Antibody Fv variants against a neutral zinc metallopeptidase

The surface covered by this antibody Fv was a mostly polar patch of helices and loops on a neutral zinc metallopeptidase from Alphaproteobacteria. It included a glutamate-rich helix end, a short strand running into an arginine-bearing loop, and a pair of histidines followed by a turn and an acidic helix. Much of it offered exposed backbone for hydrogen bonding.

Target sequence: MTRRFGTPPSPADFEALAHAAFARIPAPFAQHLEGITVHVEEFADEQTLREMEIEDPFQLTGLYHGRSMDIDSVWISGELPPRITLYRQPLLAEWCETEVALEDLVAHVVIHEVGHHFGLSDEDMHALEDGVR

Starting Fv: VH: QVQLVQSGAEVKKPGASVKVSCKASGYTFIQFLINWVRQAPGQGLEWMGEINPDIGITYYDEKFQGRVTMTRDTSISTAYMELSRLRSDDTAVYYCARRPAQGNKGFRYWGQGTTVTVSS VL: DIQMTQSPSFLSASVGDRVTITCRASQSISDSLAWYQQKPEKAPKRLIYKASNLASGVPSRFSGSGSGTEFTLTISSLQPEDFATYYCQQYYSRFSTFGQGTKLEIK

Predicted starting complex, target first:
């Protein structure tokens, strides 16, 4: 009975945790993270889940989005900056289930999604996860 | 509907170069990696390399290092594989294939293949 | 560099038979393995990913198992359309590799 139980972690709390996670990423990848924005959504939308071949929305905890040309006109390019989206409800569920610190869970997701997007192998990600823990 | 449509068959002489295109549609091009796999007549599948279309980073199998160049044009959702200093044992069908950048699951979507014949 | 070795290289079987194809990795690849079916003059078709997950639209007679260095593809009851060449692929390493293939022919 020594813990205080405040309100649940907010979207802003998740944003702060993601930014703290960037500081934990090794130098070779830090250069690729400049200009990346952090977004927090409750769940991935249906289109995203279909593209990722994910049936259960609780299985997608985060996603790196590269620069996009999905603006109305190529002539008036409004390139969207790269971003990391965290999916709050799946993350909260995993946090409750695994009993790890939320900041460590968020850092793991951020580093994992960034690493996979830049083409790191499962072998490489295994080594990074051991080093970041 | 995800589609990968490759350029047509090529006949080349030894010493020349070939550039095969792979036009993607039905998905967010930069969110998936493009891989190139070839198959000589009567032989197995041989992985050549991959490109991340978002940032242009490439990884090539050692066998092709120095002869292969993989590029892309994100404005037209097209990946390219160029193989230089061709020799007769480069005669093969060349495939492009897509994998997710995140959560690798092998290659669900393949191009139709491009036959490259190298003959003297 | 991770070598993938399939056995057998060639297999003759009858419709209705149970068939098992084995793939061995030169080092542990965890469960980062896919199986493909290829028919003549066609692109490969993914059957299994992550060693044991059945790909969408693939008949349930196909199954995969294994982890680490030893993997199997099983066809529980061969159908006429299953006569093809089968490949395993590791995608654990940055440099993916395929097995040499198993040609499955009608007896």
């Amino acid at each position: 009975m020594t813990r205080r139980f405040g309100t649940p972690p907010s979207p802003a709390d998740f944003e702060a945790l993601a930014h703290a996670a960037f500081a934990r990423i090794p130098a070779p990848f830090a250069q690729h993270l400049e200009g990346i924005t952090v977004h927090v959504e409750e769940f991935a939308d249906e289109q995203t889940l279909r593209e990722m071949e994910i049936e259960d929305p609780f299985q997608l905890t985060g996603l790196y989005h590269g620069r996009s040309m999905d603006i109305d006109s190529v002539w008036i390019s409004g390139e969207l900056p790269p971003r990391i989206t965290l999916y709050r409800q799946p993350l909260l569920a995993e946090w409750c289930e695994t009993e790890v610190a939320l900041e460590d869970l968020v850092a793991h997701v951020v580093i994992h999604e960034v690493g996979h997007h830049f083409g790191l192998s499962d072998e490489d990600m295994h080594a990074l996860e051991d080093g970041v823990r | 509907q995800v589609q990968l449509v490759q350029s047509g068959a090529e006949v080349k002489k030894p010493g020349a170069s070939v550039k095969v295109s792979c036009k993607a549609s039905g998905y967010t091009f930069i969110q998936f990696l493009i891989n190139w796999v070839r198959q000589a007549p009567g032989q197995g599948l041989e992985w050549m390399g991959e490109i991340n279309p978002d940032i242009g980073i490439t990884y090539y199998d050692e066998k092709f290092q120095g002869r292969v160049t993989m590029t892309r044009d994100t404005s037209i959702s097209t990946a390219y594989m160029e193989l230089s200093r061709l020799r007769s044992d480069d005669t093969a069908v060349y495939y492009c294939a897509r994998r997710p950048a995140q959560g690798n699951k092998g290659f669900r979507y393949w191009g139709q293949g491009t036959t490259v014949t190298v003959s003297s | 560099d991770i070598q993938m070795t399939q056995s057998p290289s060639f297999l003759s079987a009858s419709v209705g038979d149970r068939v098992t194809i084995t793939c061995r990795a030169s080092q542990s690849i965890s469960d980062s393995l896919a199986w493909y079916q290829q028919k003549p003059e066609k692109a490969p078709k993914r059957l299994i990913y992550k060693a044991s997950n059945l790909a969408s639209g693939v008949p349930s007679r196909f199954s995969g198992s294994g982890s680490g260095t030893e993997f199997t593809l099983t066809i529980s009851s061969l159908q006429p359309e299953d006569f093809a060449t089968y490949y395993c692929q590791q995608y654990y390493s940055r440099f993916s590799t395929f097995g040499q293939g198993t040609k499955l022919e009608i007896k």

All structures and binding effects here were predicted by a model, not measured in a laboratory. Numbering is sequential along each chain, with no antibody scheme applied. Antibody residues are marked heavy or light, and all others belong to the target. Each round was compared with the current lead, initially the starting Fv.

In round 1, when heavy Q31Y was introduced, predicted binding declined. The CDR-H1 glutamine had hydrogen-bonded to the backbone of target Y64 and rested against H65. The variant could not be placed reliably, so its contacts were unknown, but a rigid ring may have been unable to reproduce that backbone bond. The glutamine stayed.

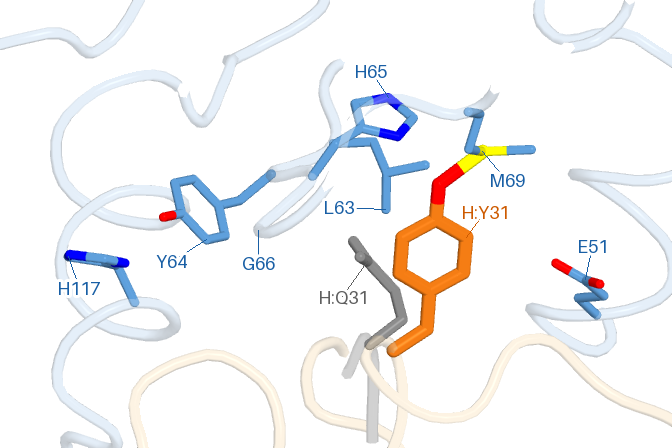
Heavy Q31Y near target Y64, H65 and G66, with the old side chain in gray, the new one in orange and target residues in blue. Only one of the repeated predictions is pictured each time, with dashes for its possible hydrogen bonds; the description keeps to bonds found in a majority of the models.

In round 2, grafting heavy Q102I onto the current lead loosened its modelled grip. This CDR-H3 glutamine had packed against target E113, and the isoleucine variant gave no dependable binding geometry. A short, branched hydrocarbon was plausibly a poor replacement for a longer, polar-tipped side chain beside a carboxylate. The substitution was dropped.

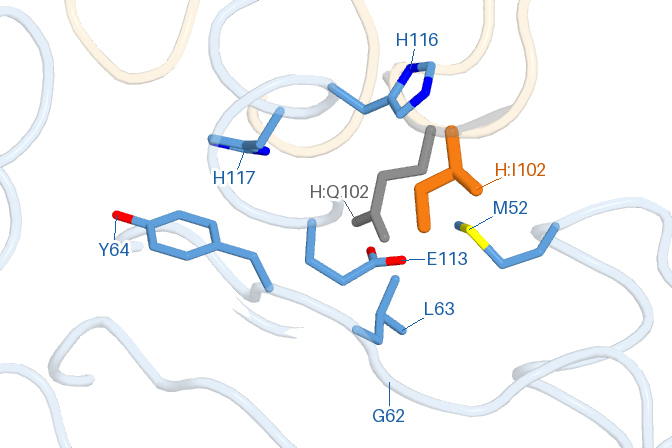
Heavy Q102I with target E113, H116 and H117.

In round 3, with heavy Q31E applied, computed binding went down, and the complex was again too uncertain to inspect. Glutamate has nearly the shape of glutamine, but when charged it cannot donate a hydrogen bond. Together with the tyrosine result, this suggested that the backbone around target Y64 suited both the size and the chemistry of an amide. Heavy Q31 was retained.

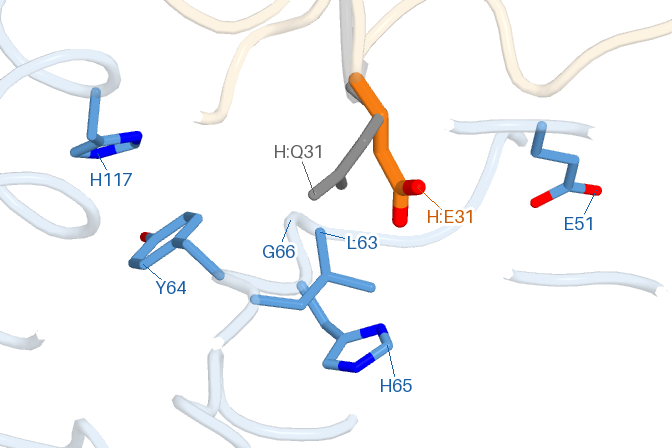
Heavy Q31E with target E51, Y64, H65 and G66.

In round 4, light R94S hindered predicted binding. The CDR-L3 arginine had formed a salt bridge with target D124. No trustworthy arrangement emerged for the variant, but serine is short and neutral, making loss of the charge pair a likely cause. The starting Fv remained the current lead.

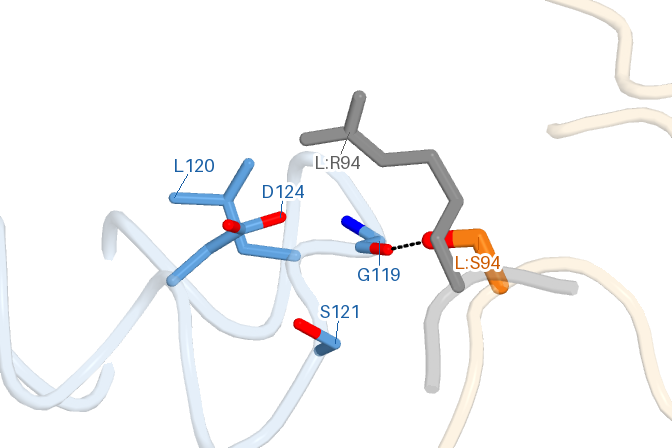
Light R94S with target G119, L120, S121 and D124.

In round 5, the heavy I30T variant seemed, in the model, to bind more strongly than the current lead. Isoleucine had lain against target G66, R67 and S68. Threonine kept the packing with G66 and R67 and added a hydrogen bond to the R67 backbone. Both side chains are beta-branched, so the benefit probably came from offering a hydroxyl to an exposed loop. Elsewhere, heavy K105 exchanged its bond to the target E53 backbone for packing on that residue. Heavy I30T was carried forward.

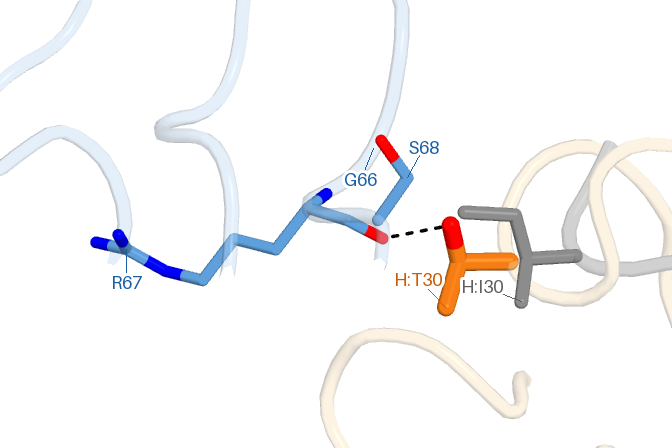
Heavy I30T with target G66, R67 and S68.

In round 6, the heavy A101P + heavy R108S variant was predicted to gain affinity. In the current lead, the CDR-H3 alanine had only grazed target H116 and H117, whereas proline packed against M52 and E53. The arginine had formed a salt bridge with E53, and serine made no lasting contact. Heavy Y27 and heavy T28 picked up contacts with target E51, while heavy Q102 lost its packing on E113 and heavy K105 let go of M52 and E53.

Proline may have stiffened the loop in a useful shape, but neither substitution was tested alone, so the credit could not be divided. Both entered the current lead, despite the lost salt bridge.

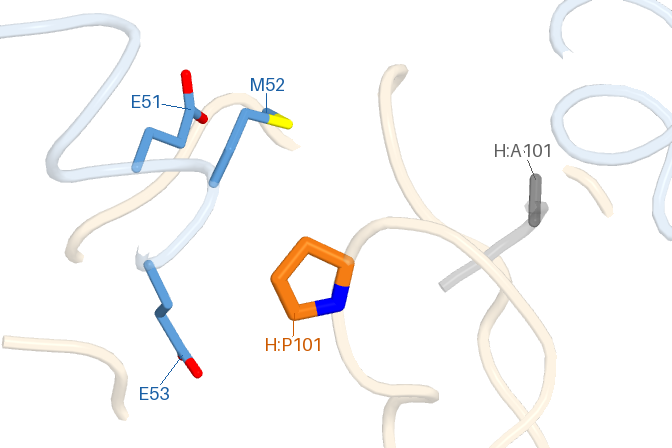
Heavy A101P with target E51, M52 and E53, the old binder laid onto the new pose.

In round 7, when heavy L33S was introduced, predicted binding held about steady. The CDR-H1 leucine had made only glancing contact with target H117 and G119, and serine had no consistent partner. Heavy Y59 gained a bond to the F118 backbone and light R46 a salt bridge with E53, while the light chain lost some contact around S121 and D122. These shifts may have offset one another. The current lead kept its leucine.

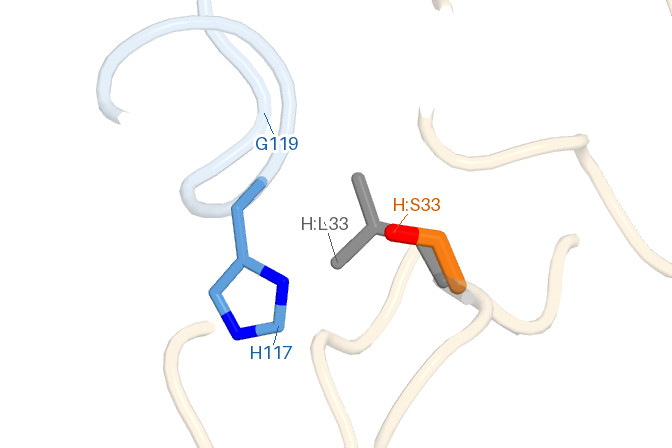
Heavy L33S with target H117 and G119.

In round 8, grafting heavy Q102R onto the current lead improved its computed grip. Glutamine had by then been hydrogen-bonding to target E113. Arginine instead packed against I54 and bonded to the backbone of Q59. Its long, flexible stem and hydrogen-donating tip probably allowed a combination that isoleucine could not offer. The acidic surroundings may also have welcomed a positive charge, although it formed no salt bridge. This variant became the current lead.

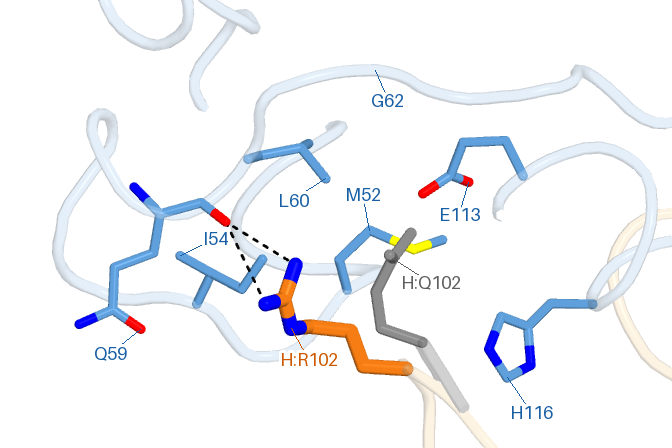
Heavy Q102R with target I54, Q59 and E113.

In round 9, with heavy N52G + heavy G103L applied, predicted binding fell sharply. The CDR-H2 asparagine had hydrogen-bonded to the backbone of target H117, and glycine did not replace that bond. Heavy G103 had just brushed H116, and leucine found no stable contact despite its bulk. Heavy P101 also shifted from M52 and E53 toward H116. Either the missing amide or a CDR-H3 reshaped by losing its glycine could have been responsible. Neither substitution was kept.

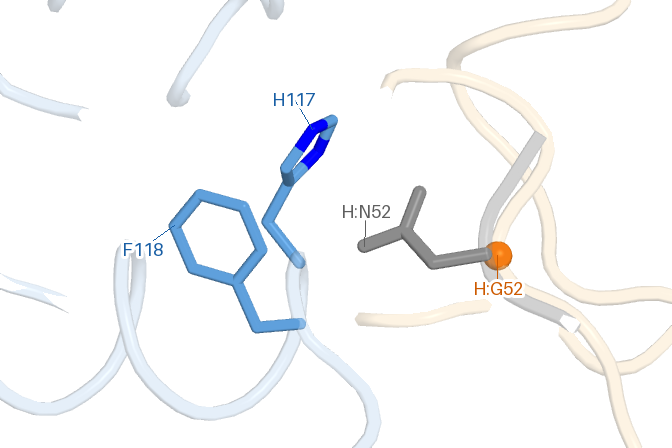
Heavy N52G with target H117 and F118.

In round 10, heavy D54E hindered modelled binding. The CDR-H2 aspartate had packed against target G66 and H117, hydrogen-bonded to H117 and the R67 backbone, and formed a salt bridge with R67. Glutamate preserved all of this except the salt bridge, while heavy T30 lost its packing on G66 and heavy F32 its packing on E51. The charge was unchanged, so the extra methylene probably put the carboxylate in a less suitable position. Aspartate stayed.

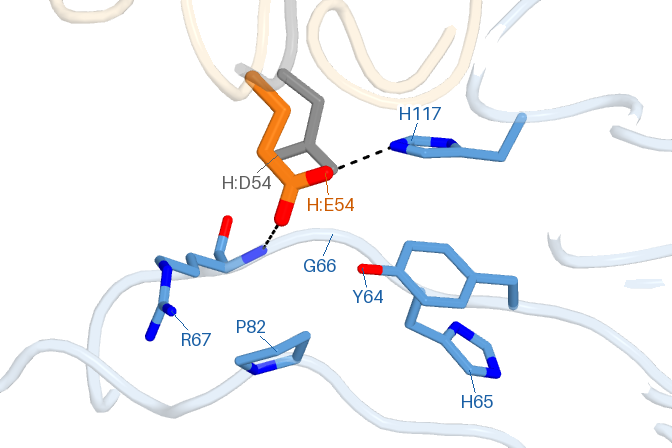
Heavy D54E with target G66, R67 and H117.

In round 11, the heavy D54N + heavy R102T variant appeared in the prediction to bind far less strongly than the current lead. Asparagine only skimmed target G66, R67 and H117, without the salt bridge or hydrogen bonds of aspartate. Threonine lost the bond to the Q59 backbone and sat loosely near I54 and its neighbours. Heavy T30 also lost its packing on the target loop, and new salt bridges from heavy R98 and light R46 to E53 did not compensate. The result fitted a need for charge at heavy 54 and reach at heavy 102, without separating the two. The pair was discarded.

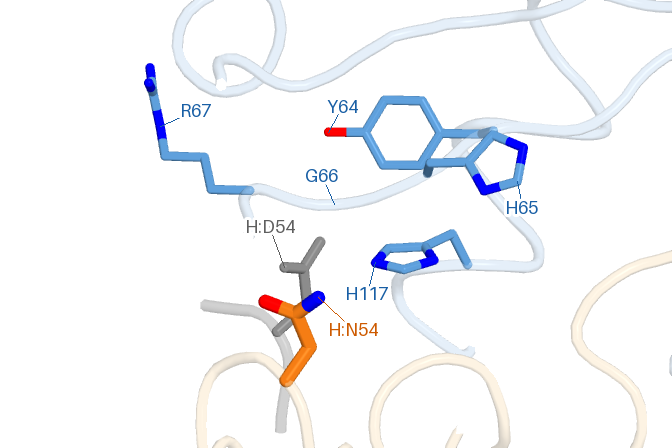
Heavy D54N with target G66, R67 and H117.

In round 12, the heavy F32W + heavy R102Y variant was predicted to lose a great deal of affinity. Phenylalanine had packed against target E51 and M52, whereas tryptophan kept only E51, and heavy T28 lost its hydrogen bonds to that glutamate. Tyrosine retained the arginine's contacts with I54 and Q59 and added packing on L60 and E113, so its own contacts did not explain the drop. The larger indole may have disturbed CDR-H1, or the lost positive charge may have mattered. The current lead was unchanged.

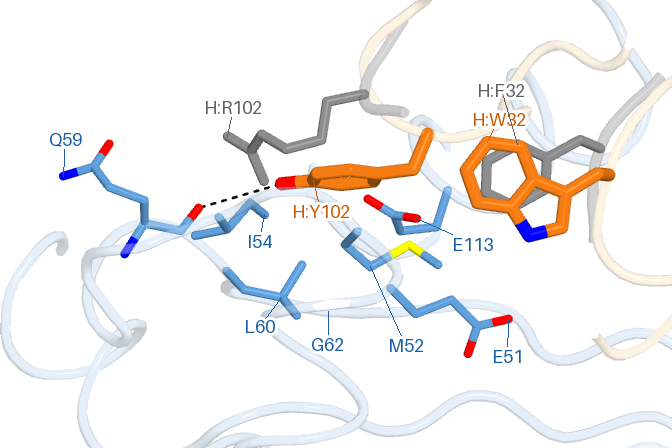
Heavy F32W + heavy R102Y with target E51, M52, I54, Q59 and E113.

In round 13, when light Y91R + light R94I was introduced, computed binding declined steeply. The tyrosine had packed against target D122, while its arginine replacement bonded to the backbone of G119 and L120. At light 94, isoleucine packed on L120 and D124 but gave up the D124 salt bridge and a bond to the G119 backbone. Heavy T28 also lost its bonds to E51. As in round 4, removing the charged partner of D124 was a plausible cost, though the other substitution may have contributed. Both were set aside.

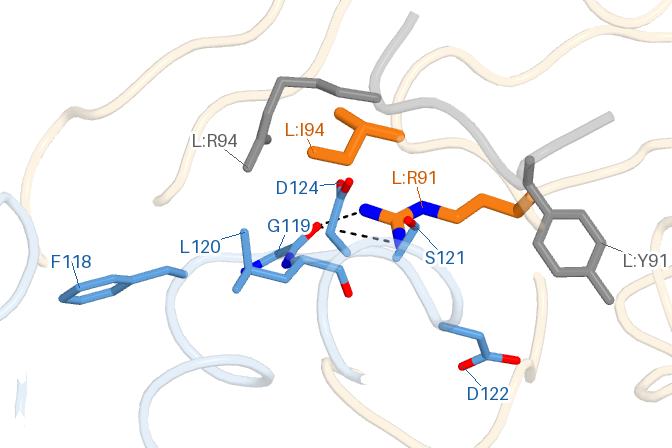
Light Y91R + light R94I with target G119, L120, D122 and D124.

In round 14, grafting light Y92R onto the current lead greatly loosened its predicted grip. The CDR-L3 tyrosine had packed against target D122 and E123 while its backbone hydrogen-bonded to theirs. The model could not settle on a placement for the variant. Arginine might look attractive beside acidic residues, but the ring probably helped hold the backbones together in a way that charge could not. Tyrosine was retained.

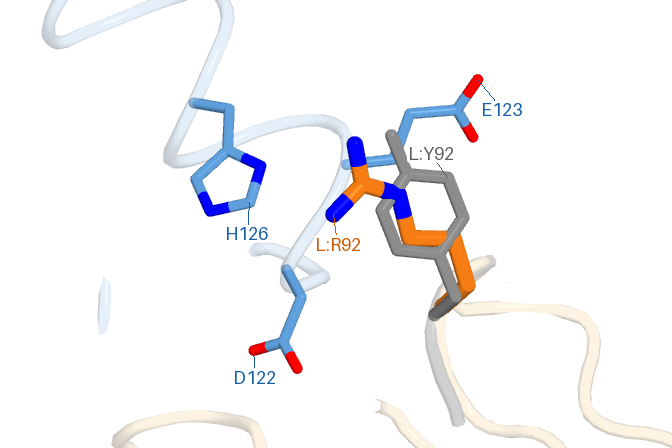
Light Y92R with target D122, E123 and H126, the variant laid onto the earlier design's pose.

The best design overall was the round 8 variant, carrying heavy I30T + heavy A101P + heavy Q102R + heavy R108S. It was predicted to bind far better than the starting Fv, and its interface was modelled with confidence.

Final Fv: VH: QVQLVQSGAEVKKPGASVKVSCKASGYTFTQFLINWVRQAPGQGLEWMGEINPDIGITYYDEKFQGRVTMTRDTSISTAYMELSRLRSDDTAVYYCARRPPRGNKGFSYWGQGTTVTVSS VL: DIQMTQSPSFLSASVGDRVTITCRASQSISDSLAWYQQKPEKAPKRLIYKASNLASGVPSRFSGSGSGTEFTLTISSLQPEDFATYYCQQYYSRFSTFGQGTKLEIK

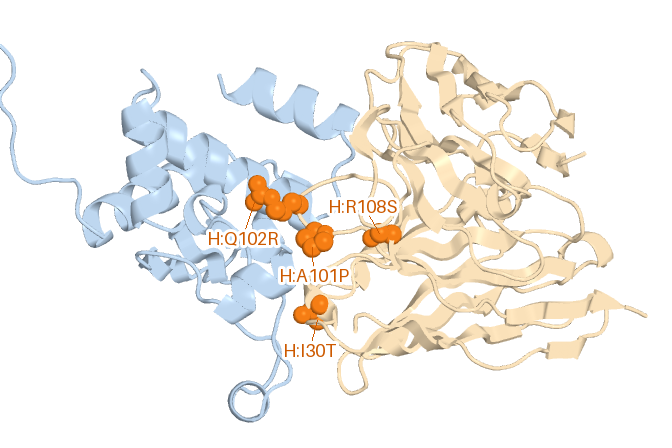
The whole final complex, with the target in pale blue, the binder in pale orange and the side chains that differ from the start as orange spheres.

For this target, the predictions favored polar side chains able to reach exposed backbone. Along target Y64 to R67, that meant a small hydroxyl at heavy 30 and glutamine at heavy 31. Heavy 54 suited a short carboxylate between R67 and H117, with the amide of heavy N52 bonding to the H117 backbone. Around target E51 to Q59, the favored arrangement combined hydrogen bonds from heavy T28, packing from heavy F32 and heavy P101 (introduced together with heavy S108), and a long arginine at heavy 102. At target D122 to D124, it used tyrosines at light 91 and especially light 92, plus arginine at light 94 for the salt bridge. Heavy 33 tolerated a smaller side chain.

The predictions disfavored tyrosine or glutamate at heavy 31, a longer acid at heavy 54, isoleucine at heavy 102, arginine at light 92 and loss of the arginine at light 94. Glycine at heavy 52, asparagine at heavy 54, threonine or tyrosine at heavy 102, arginine at light 91 and extra bulk at heavy 32 or heavy 103 fared badly too, but were seen only in pairs. Acidic as this surface was, positive charge appeared useful only where the side chain also fitted.